Side-chain choices for a nanobody against EspC

A lone tryptophan, with leucines and charged residues nearby, marks a largely helical site on EspC, an excreted virulence factor (Type VII ESX) from Streptomyces. The binder facing it is a 120-residue nanobody, numbered sequentially along its chain rather than by an antibody scheme. Every structure and binding outcome here is a computer prediction, and none is measured.

Target sequence: MSTEPEHGGELIPRPQRTPDALRVALARIAPHRLAEMEQQKNEAFALAAEHDTLGPLHGWMNLWAREVEVEWRYDLSARRRAALDTLHHTSDRADPAFRAAMDELHAVEDEATRAVSG

Starting binder sequence: QLQLVESGGGLVQAGGSLRLSCTASGRTGGMGWFRQGPGKEREFVALISRSGGIMYYADSVKGRFTISRDNAKNTLYLQMNSLKSEDTAVYYCAASSFPLTRYEFEFYSWGKGTRVTVSS

Co-folded model of the target and the binder:
């Protein structure tokens, strides 16, 4: 039995950091998020044109590489779902469970960020 | 190219208050304040969504600092109360293309910073 984290679709390698590869991967593992990804790309293009810089497009790539990584890794996506469920069932922000769930969301994001920054 | 200009830094005694401003030369997505203390790495301080409806704070400043923005003036604010010596740093304004992000590398434009020194 492998001790490595499970990944989205054992037959799907981690996507390359290109817009097309990220979109193809997202379509297979979390298609309901495609519209979100495209909307944010359109806004990044608008800002890039307004400010005459590619910076917004680089930001878009960095964010969506992280988001696709979370969806692609079943361990990360499961942790995020559990944390979000806890937040929905915890109305008191002073409850330790609320803070722990927020910390878990941030830990998932940090781990995905490290995985795609290499 | 988008320009971000911070102002309002200075010398203040512990327990005092300062208000930082950051004027952008055009519209942005989410915005944030980061700071870098002497000999330390840059760290996030506070973030605000494009609409101003969602805000995040670092644990070290929660309850003492308030981020806000005025999109009609393309201006971001940081109200800093109950200042401590640990708050001594250069404070940087940053802009992203997203409604909200907390990751430094997802910001595409940065100001040159404004220095805040908190004396005991």
């Amino acid at each position: 039995m492998s001790t490595e984290p499970e990944h989205g679709g054992e037959l799907i390698p981690r996507p390359q950091r290109t817009p097309d590869a990220l979109r193809v991967a997202l379509a297979r593992i979390a298609p309901h998020r495609l519209a979100e990804m495209e909307q944010q790309k359109n806004e990044a293009f608008a800002l890039a044109a307004e400010h005459d810089t590619l910076g917004p497009l680089h930001g878009w790539m960095n964010l969506w590489a992280r988001e696709v990584e979370v969806e692609w890794r079943y361990d990360l996506s499961a942790r995020r779902r559990a944390a979000l469920d806890t937040l929905h069932h915890t109305s008191d922000r002073a409850d330790p469970a609320f803070r722990a769930a927020m910390d878990e969301l941030h830990a998932v994001e940090d781990e995905a960020t490290r995985a795609v920054s290499g | 190219q988008l320009q971000l200009v911070e102002s309002g830094g200075g010398l203040v005694q512990a327990g005092g208050s300062l208000r930082l401003s950051c004027t952008a030369s055009g519209r942005t997505g989410g915005m944030g304040w980061f700071r870098q203390g002497p000999g330390k790495e840059r760290e996030f301080v506070a973030l605000i969504s494009r609409s101003g409806g969602i805000m995040y704070y670092a644990d070290s400043v929660k309850g003492r600092f308030t981020i806000s923005r005025d999109n009609a003036k393309n201006t971001l604010y940081l109200q800093m109360n109950s200042l401590k010596s640990e708050d001594t740093a250069v404070y940087y304004c940053a802009a992203s293309s997203f409604p909200l992000t907390r990751y430094e590398f997802e910001f595409y434009s940065w100001g040159k910073g404004t220095r805040v020194t908190v004396s005991s």

Each step makes one mutation in the binder and compares the variant with the baseline, the best design up to that point.

Step 1. What happens to affinity for the target when Glu106→Ser is introduced into the binder? Prediction: Affinity falls. Glu106 forms a salt bridge with target Arg66 and rests against target Asn62 and Leu63. With serine, the binder has no reliable modelled placement, plausibly because a short, neutral side chain cannot replace that charge pair. Glu106 stays.

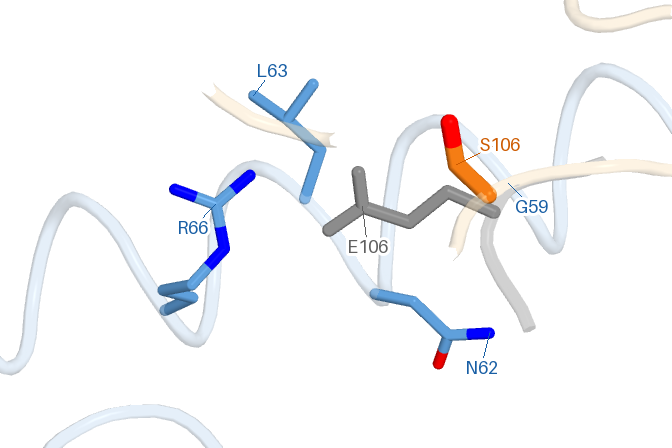
Glu106→Ser, overlaid on the baseline pose, with the old side chain in gray, the new one in orange and target Gly59, Asn62, Leu63 and Arg66 in blue. These views use one predicted model apiece and draw its polar contacts as dashes; the description keeps to bonds found in a majority of the models.

Step 2. What happens to binding in the Ser97→Met variant? Prediction: It likely goes down. Ser97 sits against target Ala44 and Pro56 and hydrogen-bonds to the proline's backbone. How the variant docks is uncertain, but methionine may be too long for a space that suits serine. The baseline is unchanged.

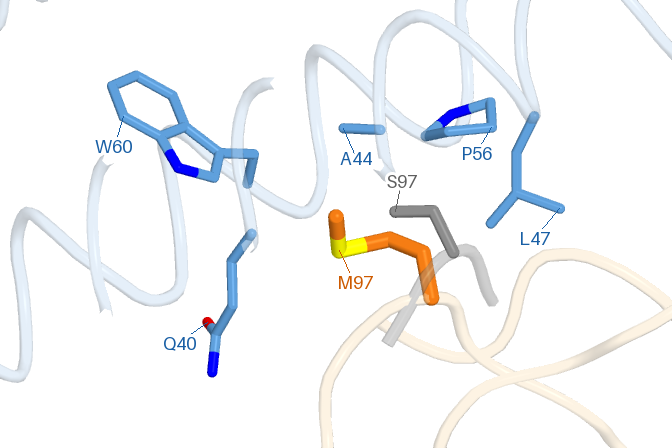
Ser97→Met among target Gln40, Ala44, Leu47, Pro56 and Trp60.

Step 3. Does Arg102→Leu strengthen binding to the target? Prediction: No, binding gets weaker. Arg102 forms salt bridges with target Glu109 and Asp110, lies against target His106 and hydrogen-bonds to that histidine's backbone. Leucine's side chain offers neither charge nor hydrogen bonds, which may be why no dependable pose emerges. Arginine is retained.

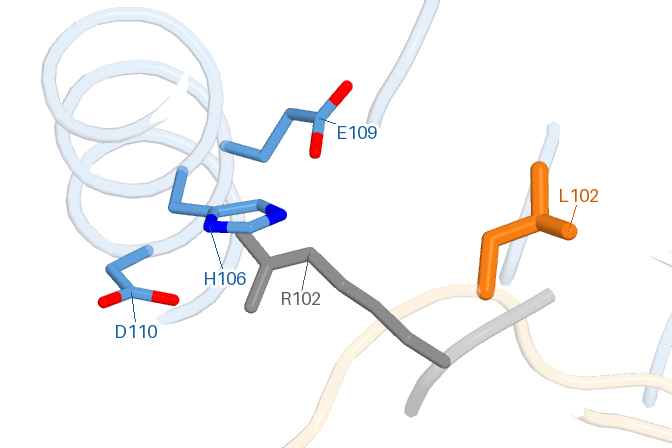
Arg102→Leu beside target His106, Glu109 and Asp110.

Step 4. Arg27→Ile: keep or toss, as far as binding goes? Prediction: Toss; binding worsens. Arg27 pairs with target Glu43 and Glu50, leans on target Leu47 and Glu50, and hydrogen-bonds through its backbone to target His51. The variant cannot be placed with confidence. Isoleucine could suit the leucine, but it probably leaves the glutamates short of a positive partner.

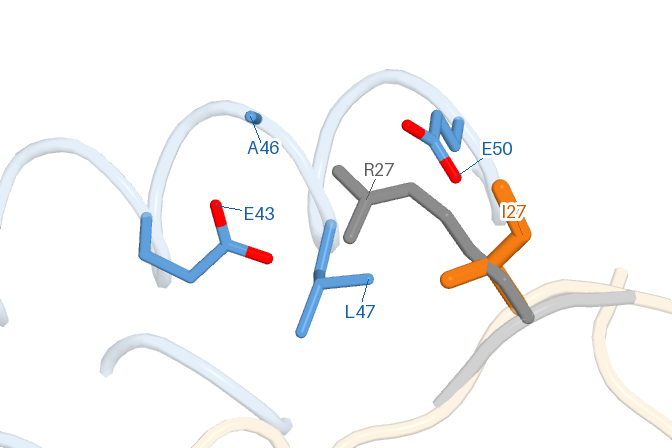
Arg27→Ile, overlaid on the baseline pose, with target Glu43, Ala46, Leu47 and Glu50.

Step 5. What happens to affinity when Tyr108→Phe is introduced? Prediction: Affinity rises. Both rings lie against target His51, Gly55 and Pro56, so the hydroxyl appears dispensable, and a less polar ring may suit this patch better. Elsewhere, binder Lys62 is no longer close to the like charge of target Arg93, which could also help. Phe108 joins the baseline.

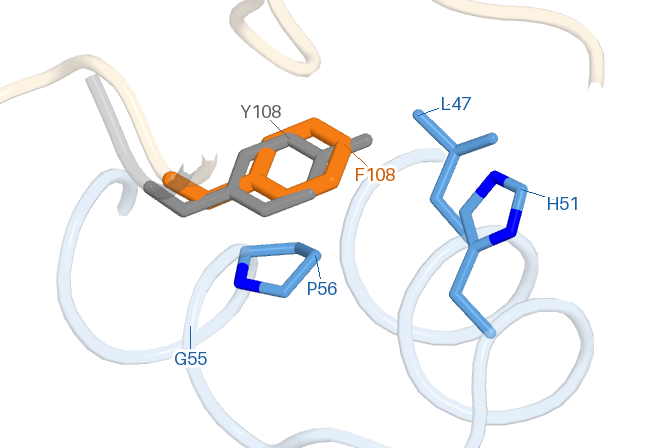
Tyr108→Phe with target Leu47, His51, Gly55 and Pro56.

Step 6. What happens to binding in the Glu106→Arg variant? Prediction: It likely goes down sharply. The acid that pairs with target Arg66 becomes a larger, positive residue, and the modelled complex is no longer trustworthy. Repulsion in place of attraction would explain why this costs more than serine does in step 1. The baseline keeps Glu106.

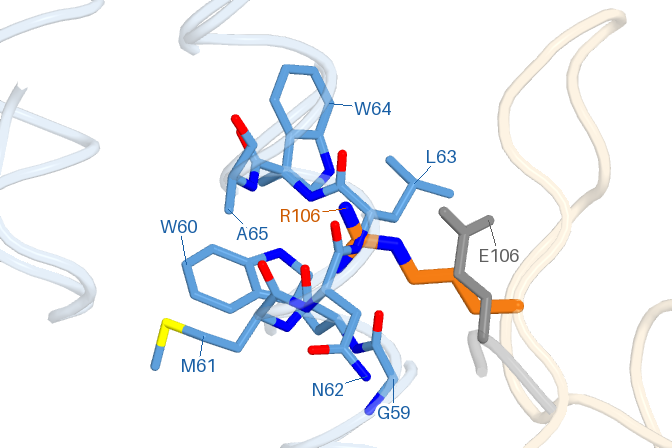
Glu106→Arg, overlaid on the baseline pose, with the target stretch from Gly59 to Ala65.

Step 7. Does Pro99→Thr strengthen binding? Prediction: No, binding stays about the same. Pro99 only grazes target Gln40, and threonine makes no consistent contact with the target, so there seems to be little to lose or gain. The mutation is not carried forward.

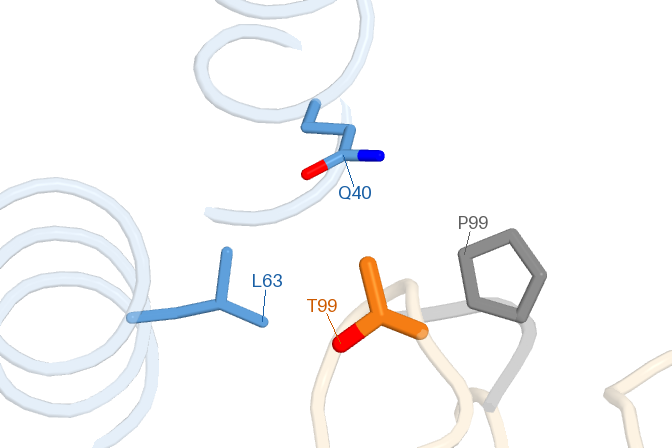
Pro99→Thr with target Gln40 and Leu63.

Step 8. Arg102→Thr: keep or toss? Prediction: Toss; binding worsens greatly. No convincing pose is found for the variant. Threonine is polar, but it is uncharged and much shorter than arginine, suggesting that polarity alone cannot replace the salt bridges to target Glu109 and Asp110 or the reach to target His106.

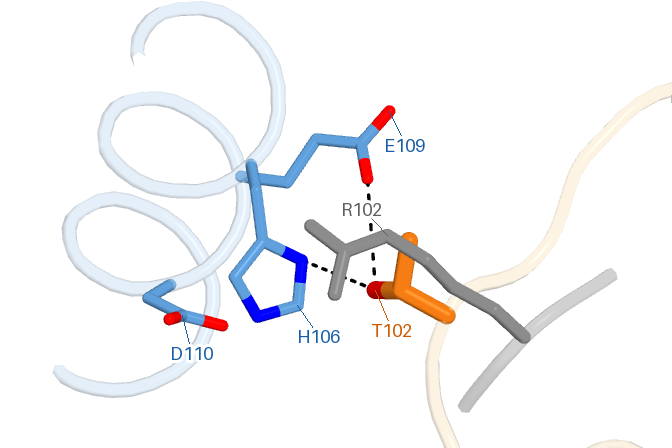
Arg102→Thr beside target His106, Glu109 and Asp110.

Step 9. What happens to affinity when Arg102→Glu is introduced? Prediction: Affinity falls steeply. Where arginine complements target Glu109 and Asp110, glutamate would bring another negative charge to an acidic patch. Repulsion is a reasonable inference, although the variant's position is too uncertain to show it. The baseline stands.

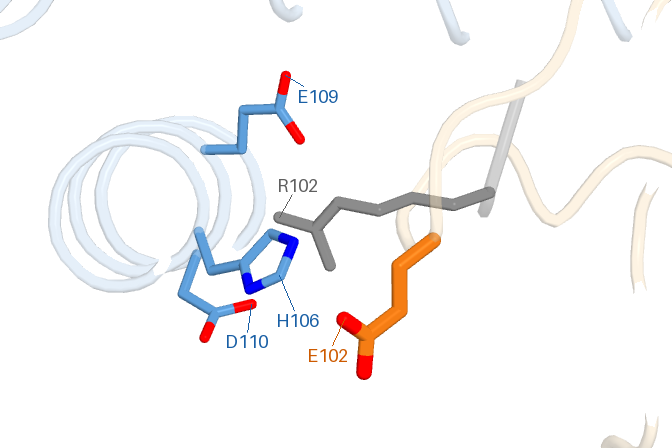
Arg102→Glu beside target His106, Glu109 and Asp110.

Step 10. What happens to binding in the Phe105→Trp variant? Prediction: It likely stays put. In this baseline, the backbone of Phe105 hydrogen-bonds to target Asn62. Tryptophan preserves that bond and adds packing against target Asn62 and Thr113, yet the extra contact brings no clear benefit. Phe105 remains in the baseline.

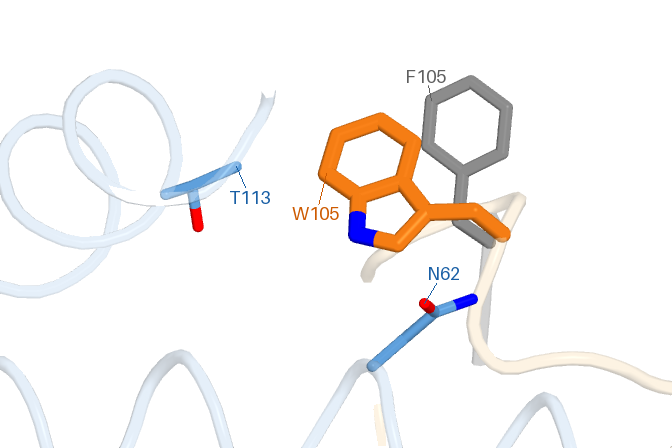
Phe105→Trp with target Asn62 and Thr113.

Step 11. Does Leu100→Asn strengthen binding? Prediction: Yes, it strengthens binding. Neither residue makes lasting contact with the target, so the contacts do not explain the gain. A polar side chain might better suit the solvent or the shape of this binder loop, but that is conjecture. Asn100 is carried forward.

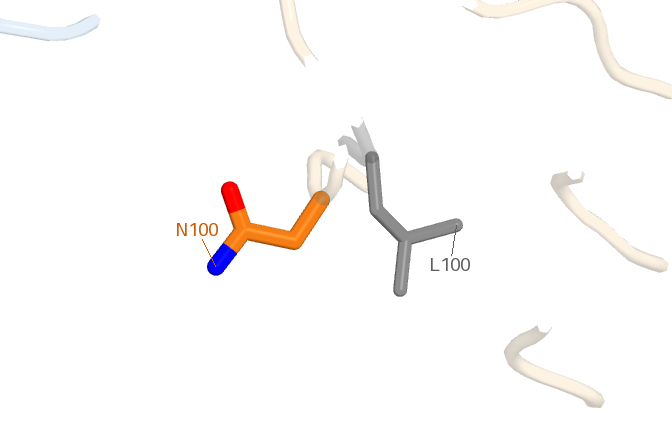
Leu100→Asn, with no target residue near enough to be drawn.

Step 12. Ser97→Ala: keep or toss? Prediction: Keep; binding improves greatly. In this baseline, Ser97 touches target Ala44 but lacks its earlier hydrogen bond to target Pro56. Alanine holds the Ala44 contact, and neighboring binder Phe98 now reaches that residue too. Removing a hydroxyl with no target partner may let the nonpolar surfaces fit more closely. Ala97 enters the baseline.

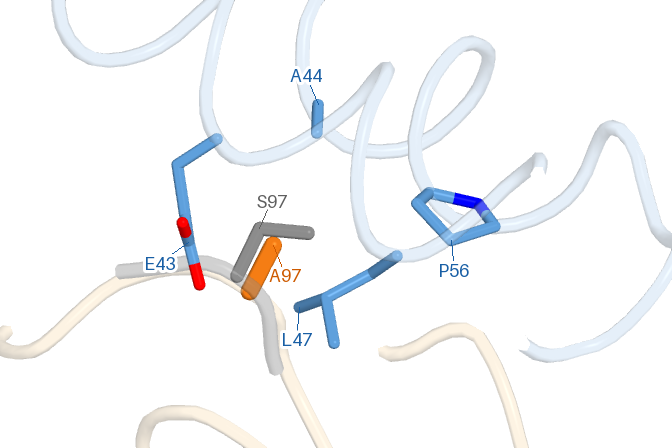
Ser97→Ala among target Glu43, Ala44, Leu47 and Pro56.

Step 13. What happens to affinity when Arg102→Asn is introduced? Prediction: Affinity falls a long way. Asparagine merely brushes target Glu109, giving up arginine's salt bridges and its hold on target His106. Binder Lys62 also ceases to be near the like charge of target Arg99, but any relief is apparently too small to compensate. Arg102 stays.

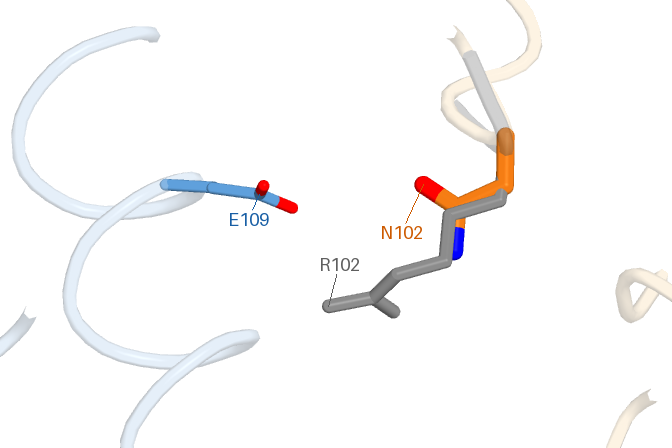
Arg102→Asn near target Glu109, with the baseline binder overlaid on the variant's pose.

Step 14. What happens to binding when Arg102→Leu is made on the current baseline? Prediction: It likely goes down sharply. As in step 3, leucine yields no reliable pose. The mutations adopted since then do not appear to make up for arginine's contacts with target His106, Glu109 and Asp110, and the variant is set aside.

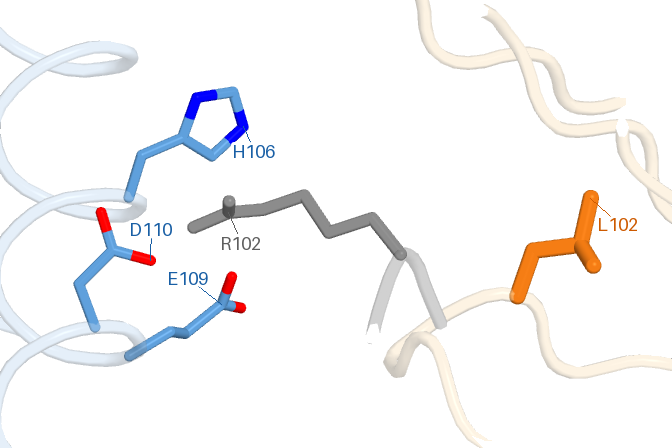
Arg102→Leu, overlaid on the baseline pose, with target His106, Glu109 and Asp110.

Step 15. Does Phe105→Ser strengthen binding? Prediction: Yes, binding gets stronger. Serine, like phenylalanine, rests against target Asn62 and hydrogen-bonds to it through the backbone. The unchanged contacts leave the gain unexplained, though together with the neutral result for tryptophan they suggest that a ring contributes little here. Ser105 is adopted.

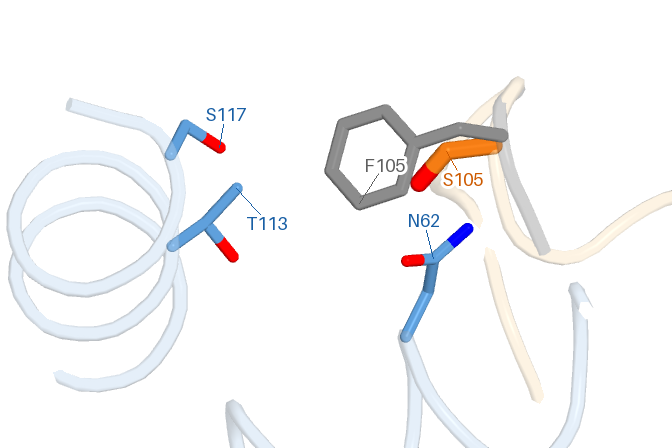
Phe105→Ser with target Asn62, Thr113 and Ser117.

Step 16. Glu106→Ser on the current baseline: keep or toss? Prediction: Toss; binding worsens greatly. Serine loses the salt bridge to target Arg66 and makes only glancing contact with target Gly59, Asn62 and Leu63. The backbone hydrogen bond between binder Gln1 and target His51 also disappears, hinting that the glutamate helps seat the binder as a whole.

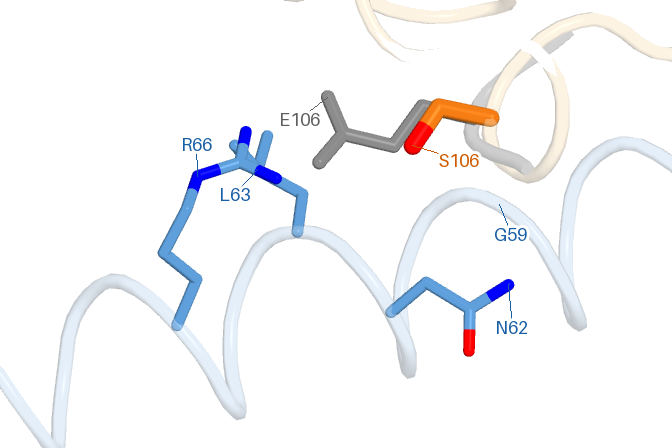
Glu106→Ser with target Gly59, Asn62, Leu63 and Arg66.

Step 17. What happens to affinity when Ala97→Gly is introduced? Prediction: Affinity falls. Glycine gives up the contact with target Ala44 and only skims target Glu43 and Leu47, while binder Phe98 loses its own contact with Ala44. Alanine's methyl group probably fills a small space, and glycine may also loosen the loop. Ala97 is retained.

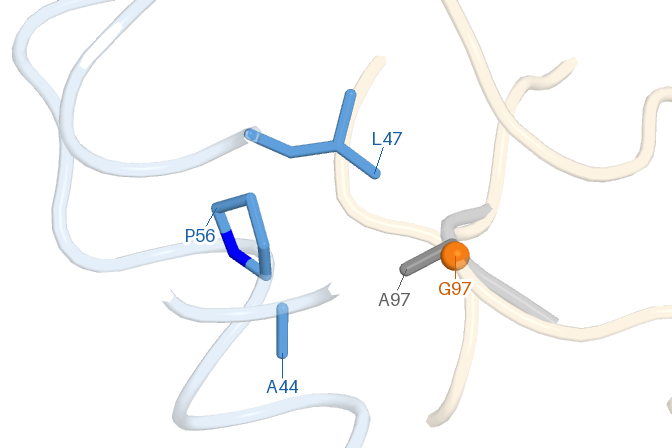
Ala97→Gly with target Ala44, Leu47 and Pro56.

The best design overall is the baseline set in step 15, carrying Ser97→Ala, Leu100→Asn, Phe105→Ser and Tyr108→Phe. It is predicted to bind far better than the starting design, and its interface is modelled with confidence.

Final binder sequence: QLQLVESGGGLVQAGGSLRLSCTASGRTGGMGWFRQGPGKEREFVALISRSGGIMYYADSVKGRFTISRDNAKNTLYLQMNSLKSEDTAVYYCAASAFPNTRYESEFFSWGKGTRVTVSS

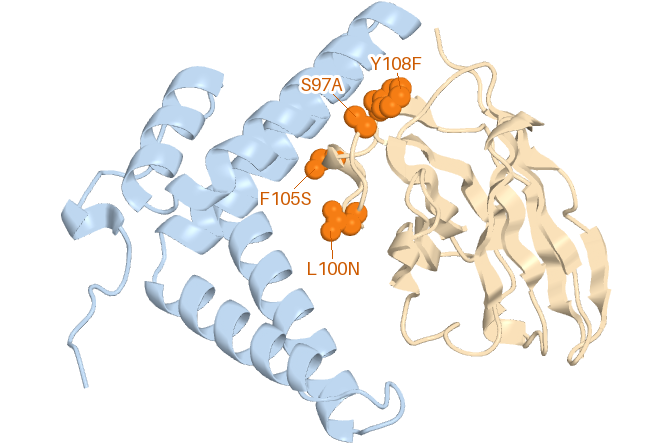
The whole final complex, with the target in pale blue, the binder in pale orange and the side chains that differ from the start as orange spheres.

The predictions favor a binder whose long, charged side chains complement the target's helices. Binder Arg102 serves target Glu109 and Asp110, binder Glu106 serves target Arg66, and binder Arg27 serves target Glu43 and Glu50. Every replacement tried at these positions weakens predicted binding.

Alongside those charge pairs, the predictions favor close nonpolar fit: alanine at binder position 97 against target Ala44, and phenylalanine at 108 against target His51, Gly55 and Pro56. Binder Phe98 meets the site's tryptophan, target Trp60, and binder Tyr103 hydrogen-bonds to target Asp110, though no mutation tests either. Asparagine at binder position 100 and serine at 105 are also preferred, for reasons the contacts leave open.

What the predictions advise against is removing the charge at binder positions 27, 102 or 106, reversing it at 102 or 106, and giving position 97 either a long side chain or none at all.